Target, phosphoglycolate phosphatase from Pirellulaceae: MPAIRGVIFDLDGTLVDSRLDFDLMREEMQLPPEMAILEALTKLPPDHAARCKEILDRHEREGAARSQLLPGVADLLHAVKVRQWHQAIVTRNSRPVTEATLRGVGLHFPQVITRDDGPVKPHPWPIEKICREWQVHPAEVVMIGDYRFDIECGRAAGARTVLLTGEVDPHTYENREGADLVLRSLAEPTLLLDWLESL

Starting binder, a nanobody: QVQLVESGGGSVQAGGSLRLSCAASGVIFLINTMGWFRQAPGKQREFVAAINTDNGNTYYADSVKGRFTITRDNAKNTMYLQMDSLKPEDTAVYYCNALLSSISKEDVQYWGQGTQVTVSS

Residues are numbered sequentially along each chain. All structures and outcomes here come from a structural model, so they are plausible predictions that remain untested.

The site has a helical side, including target L38, L41, T42 and K53, which the binder's CDR1 and part of CDR3 cover. Beside it, a target loop from R115 to H123 meets CDR2 and the framework. Each step makes one change to the reference, the best design so far.

## Step 1: L100K

Can you tell me whether L100K improves or worsens binding to the target?

Prediction: It worsens it greatly. Binder L100, in CDR3, only grazes target T42, yet with lysine the model finds no reliable complex. So little contact does not explain the loss; the leucine may support the loop's shape.

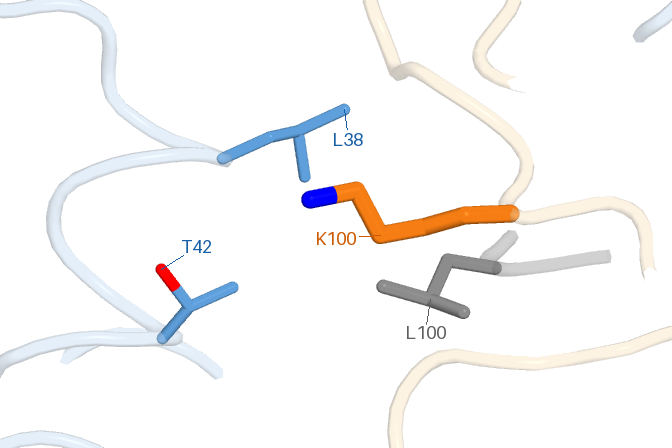
L100K near target L38 and T42, with the old side chain gray, the new one orange and target residues blue. These views use one predicted model apiece and draw its polar contacts as dashes; the text counts only contacts that most of the models share.

## Step 2: L30N

With L30N, is binding tightened or loosened?

Prediction: Loosened a great deal, by the look of it. Binder L30, in CDR1, rests against target L41, T42 and K53. Polar asparagine probably suits this largely nonpolar patch poorly, and the binder can no longer be placed with confidence.

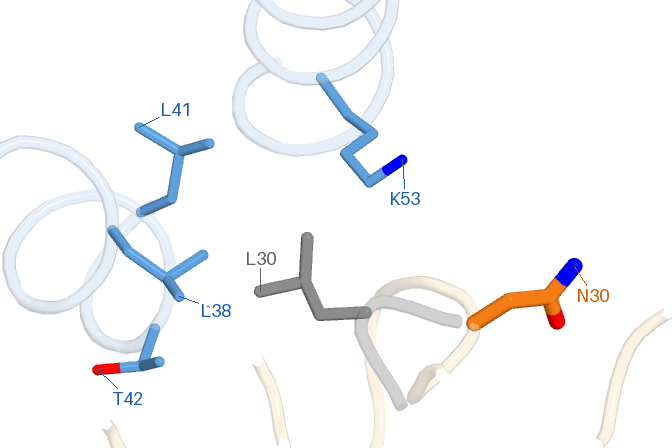
L30N, laid onto the earlier design's pose, with target L38, L41, T42 and K53.

## Step 3: S102V

Judge the S102V variant: does binding drop?

Prediction: No, it climbs. In CDR3, binder S102 only skims target L38, E60, R92 and R115, whereas valine settles against target L41. Binder F29 also gains target K53, though binder L30 and E106 lose some contacts. Covering a leucine with a compact hydrophobic group is the likely benefit. S102V joins the reference.

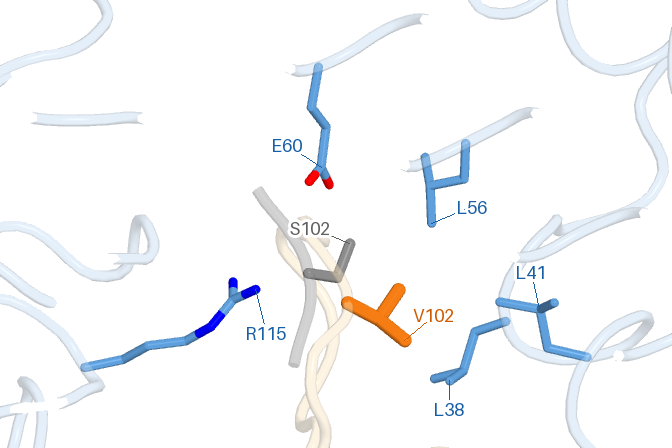
S102V with target L38, L41, L56, E60 and R115.

## Step 4: V27T

Does V27T improve or worsen binding?

Prediction: Neither; it looks neutral. Binder V27, in CDR1, leans on target T42, while the similarly shaped threonine only brushes target L41 and T42. That contact seems to matter little, and the reference keeps valine.

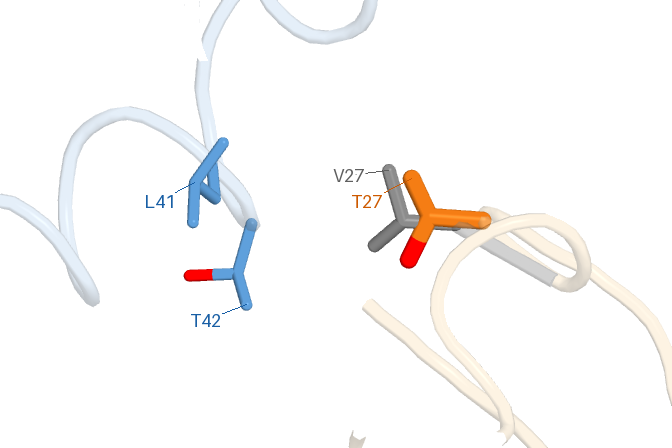
V27T beside target L41 and T42.

## Step 5: I103Y

With I103Y, is binding tightened or loosened?

Prediction: Sharply loosened, it appears. Binder I103, in CDR3, lies against target E60; tyrosine meets target L56 instead. Binder K105 gains a salt bridge to target D146, but V102 loses target L41 and binder N32 loses a hydrogen bond to target D116. The ring may displace its neighbors.

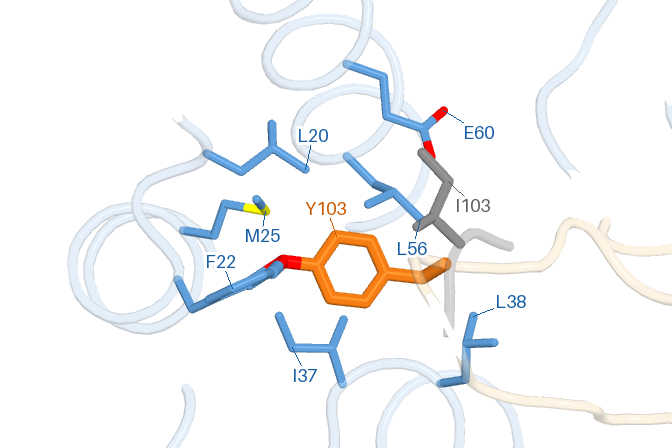
I103Y among target L20, F22, M25, I37, L38, L56 and E60.

## Step 6: S104V

Judge the S104V variant: does binding drop?

Prediction: Yes, it drops. Binder S104, in CDR3, hardly reaches target R92, while valine finds target F22 and I37. However, binder V102 shifts from target L41 to R92 and R115, and binder N32 loses its bond to target D116. The new hydrophobic contact seems to cost better ones.

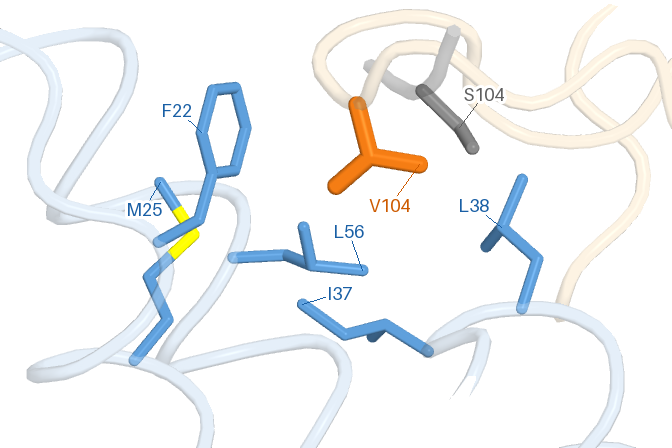
S104V with target F22, M25, I37, L38 and L56.

## Step 7: N52V

Can you tell whether N52V improves or worsens binding?

Prediction: It worsens it. Binder N52, in CDR2, hydrogen-bonds to target D116. Valine still touches that aspartate but cannot bond to it, and binder N32 loses its own bond there. A nonpolar group probably makes a poor neighbor for the carboxylate.

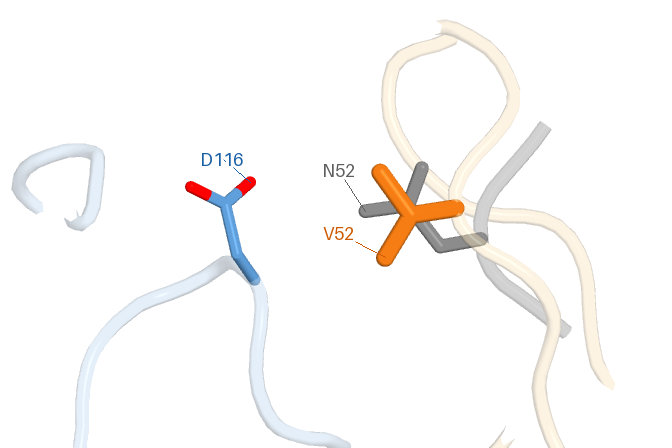
N52V next to target D116.

## Step 8: L30W

With L30W, is binding tightened or loosened?

Prediction: Much loosened, seemingly. Binder L30 fits against target L41 and K53, and tryptophan leaves no dependable pose. Since asparagine also fares badly, this spot may need leucine's size as well as its nonpolar character.

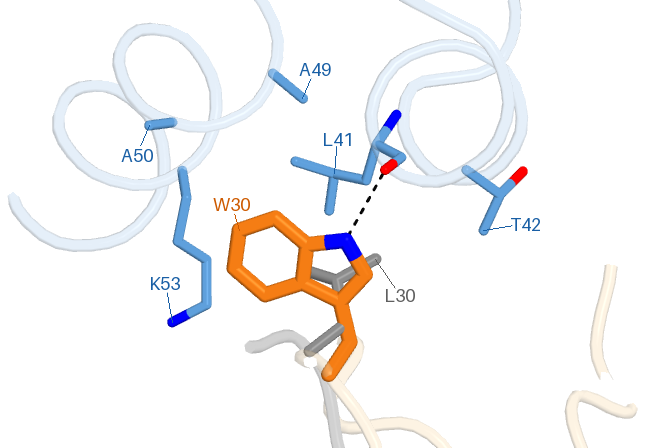
L30W with target L41, T42, A49, A50 and K53.

## Step 9: N32D

Judge the N32D variant: does binding drop?

Prediction: Yes, steeply. Binder N32, in CDR1, hydrogen-bonds to target R115 and D116. With aspartate, the model cannot settle on a complex. A negative charge might suit the arginine, but it removes the amide donor and probably repels D116.

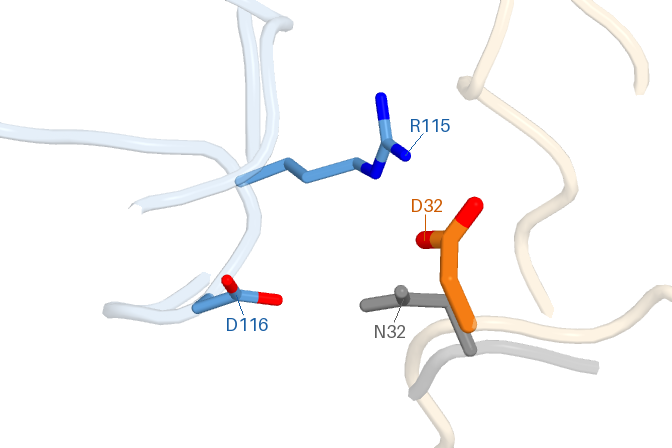
N32D facing target R115 and D116.

## Step 10: I103L

Does I103L improve or worsen binding?

Prediction: It worsens it considerably. Leucine trades binder I103's contact with target E60 for target F22 and L56. Salt bridges form to target D146 and R92, but binder K105 loses its backbone hydrogen bond to target Y147. These contacts do not readily explain so large a loss; isoleucine's branching may matter to the loop.

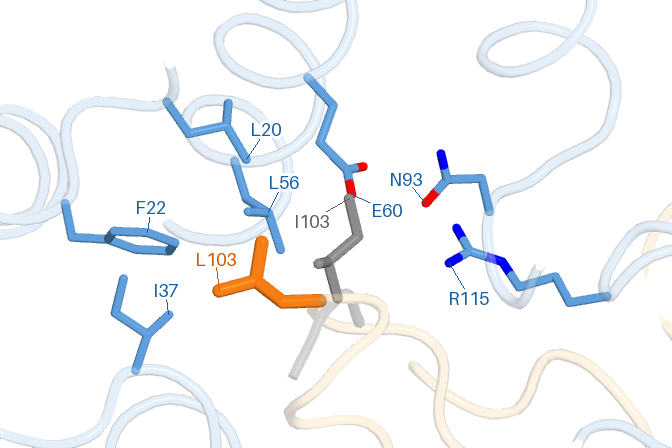
I103L among target L20, F22, I37, L56, E60, N93 and R115.

## Step 11: Y59L

With Y59L, is binding tightened or loosened?

Prediction: Tightened, by the look of it. Binder Y59, in CDR2, lies along target D116, D117 and G118 and hydrogen-bonds to the D116 backbone. Leucine instead meets target W125, a good hydrophobic partner and a plausible source of the gain. Binder N52's bond to target D116 and binder D62's salt bridge to target R132 disappear, so neither looks essential. Y59L joins S102V in the reference.

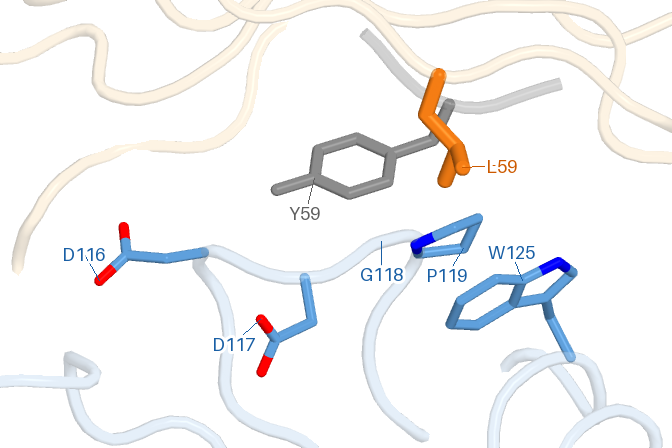
Y59L with target D116, D117, G118, P119 and W125.

## Step 12: S101L

Judge the S101L variant: does binding drop?

Prediction: Yes, by a wide margin. Binder S101, in CDR3, makes a backbone hydrogen bond to target K53. Leucine turns to target R92, R115 and V120, with a backbone bond to R115. Binder D54 approaches the like-charged target D116, N32 loses its bond there, and framework F37 and F47 lose target P119 and W125, respectively. The added bulk appears to shift the whole binder.

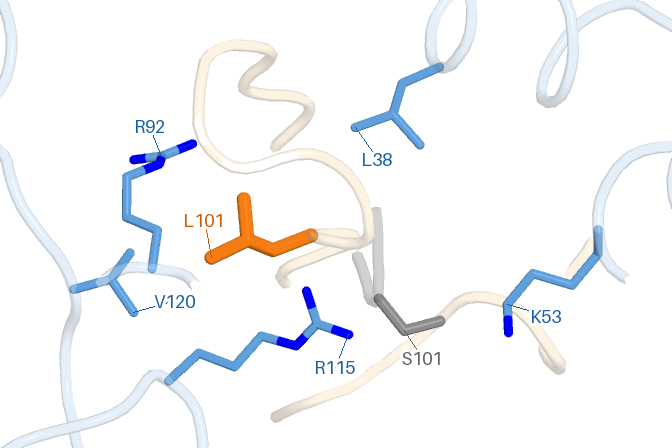
S101L with target L38, K53, R92, R115 and V120.

## Step 13: I103T

Can you tell me whether I103T improves or worsens binding?

Prediction: It worsens it severely. Binder I103 now rests on target N93, and threonine yields no trustworthy pose. Threonine keeps the branching but is smaller and polar. Taken with tyrosine and leucine, this suggests that both isoleucine's shape and its hydrophobicity count.

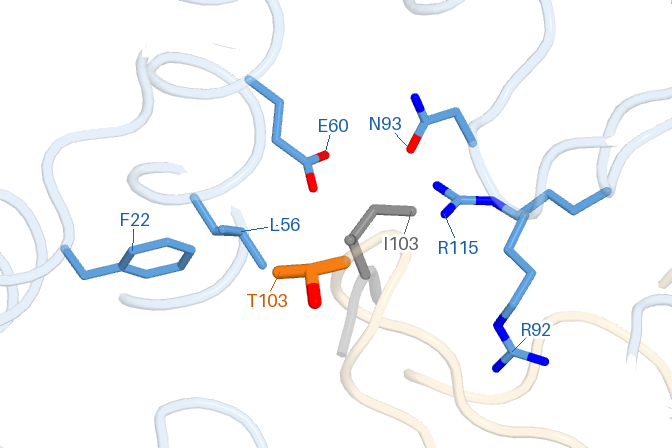
I103T with target F22, L56, E60, R92, N93 and R115.

## Step 14: L59I

With L59I, is binding tightened or loosened?

Prediction: Seemingly neither. Isoleucine touches target D117 in place of W125, and binder D62 regains its salt bridge to target R132. These may offset each other, or aliphatic character here may matter more than the W125 contact itself. The reference keeps leucine.

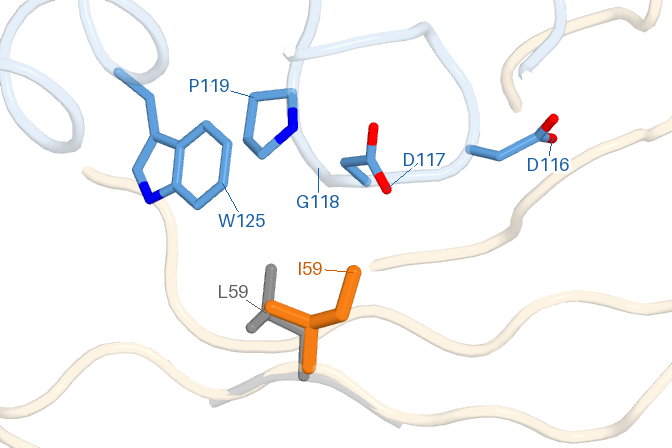
L59I with target D116, D117, G118, P119 and W125.

## Step 15: L30Y

Judge the L30Y variant: does binding drop?

Prediction: Yes, heavily. With tyrosine replacing binder L30 against target L41 and K53, no convincing complex emerges. As with tryptophan, the ring is probably too bulky for this space.

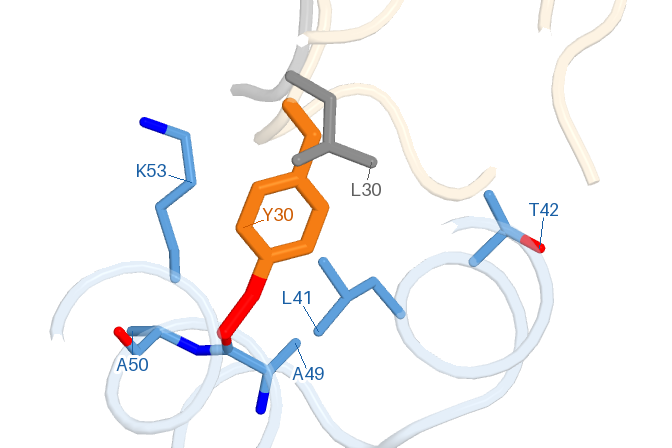
L30Y with target L41, T42, A49, A50 and K53.

## Step 16: V102F

Does V102F improve or worsen binding?

Prediction: It worsens it greatly. Phenylalanine keeps binder V102's contact with target L41 and adds target I37, L38 and L56. Yet binder N32, F47 and S101 lose their respective contacts with target D116, W125 and K53. Valine seems to fill this spot without disturbing the rest, whereas a ring may lever the binder away.

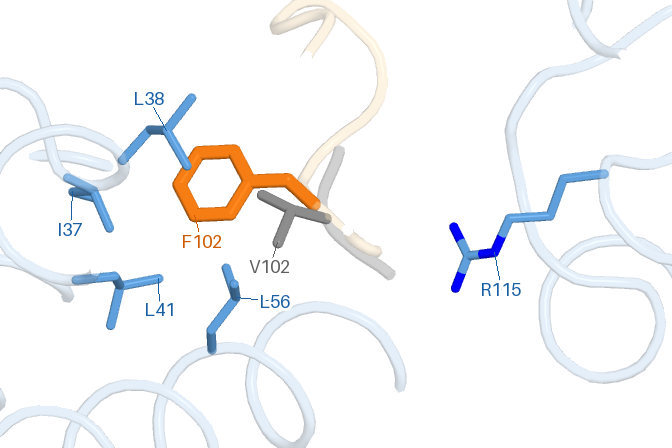
V102F among target I37, L38, L41, L56 and R115.

## Step 17: L99M

With L99M, is binding tightened or loosened?

Prediction: Far looser, by the look of it. Binder L99, in CDR3, sits against target V120. Methionine keeps that contact and reaches target R115, but binder I103 loses target N93 and binder S104 loses a backbone hydrogen bond to target R92. The longer, more flexible side chain may unsettle the loop.

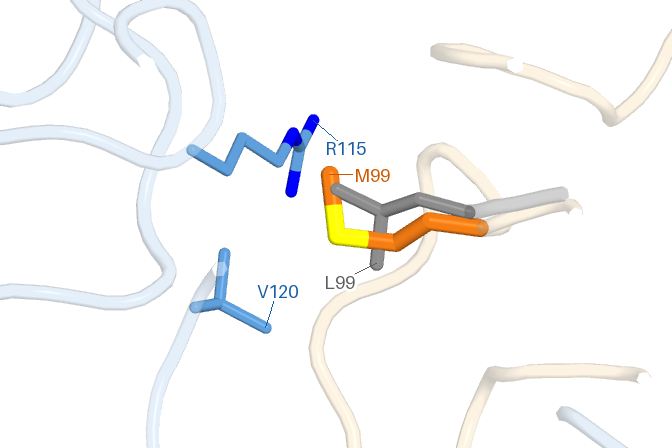
L99M beside target R115 and V120.

## What the target wants

The best design carries Y59L+S102V, has a confidently modelled interface, and is predicted to bind far better than the start.

Its sequence: QVQLVESGGGSVQAGGSLRLSCAASGVIFLINTMGWFRQAPGKQREFVAAINTDNGNTLYADSVKGRFTITRDNAKNTMYLQMDSLKPEDTAVYYCNALLSVISKEDVQYWGQGTQVTVSS

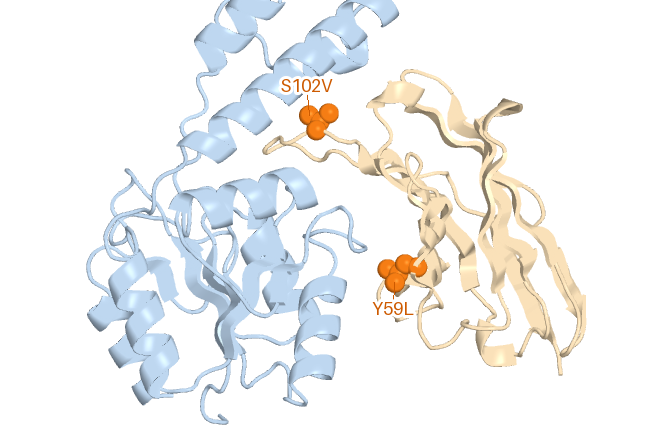
The final complex, with the target pale blue, the binder pale orange and side chains that differ from the start as orange spheres.

The predictions favor closely fitting aliphatic side chains: binder L30 against target L41 and K53, V102 against target L41, L99 against target V120, and I103 by target N93. Binder position 59 takes leucine or isoleucine. Framework F37 and F47, never varied, cover target P119, H123 and W125.

Near target D116, the predictions favor neutral amides at binder positions 32 and 52, and the N32 hydrogen bond is lost in several variants that fare worse. They also favor small serines at binder positions 101 and 104, which make backbone hydrogen bonds to target K53 and R92, and they prefer leucine to lysine at 100. Position 27 accepts valine or threonine.

They argue against aromatic rings at binder positions 30, 102 and 103, small polar groups at 30 and 103, and a negative charge at 32. Even close substitutes at 99 and 103 fare badly, and extra contacts in CDR3 tend not to pay when they displace existing ones.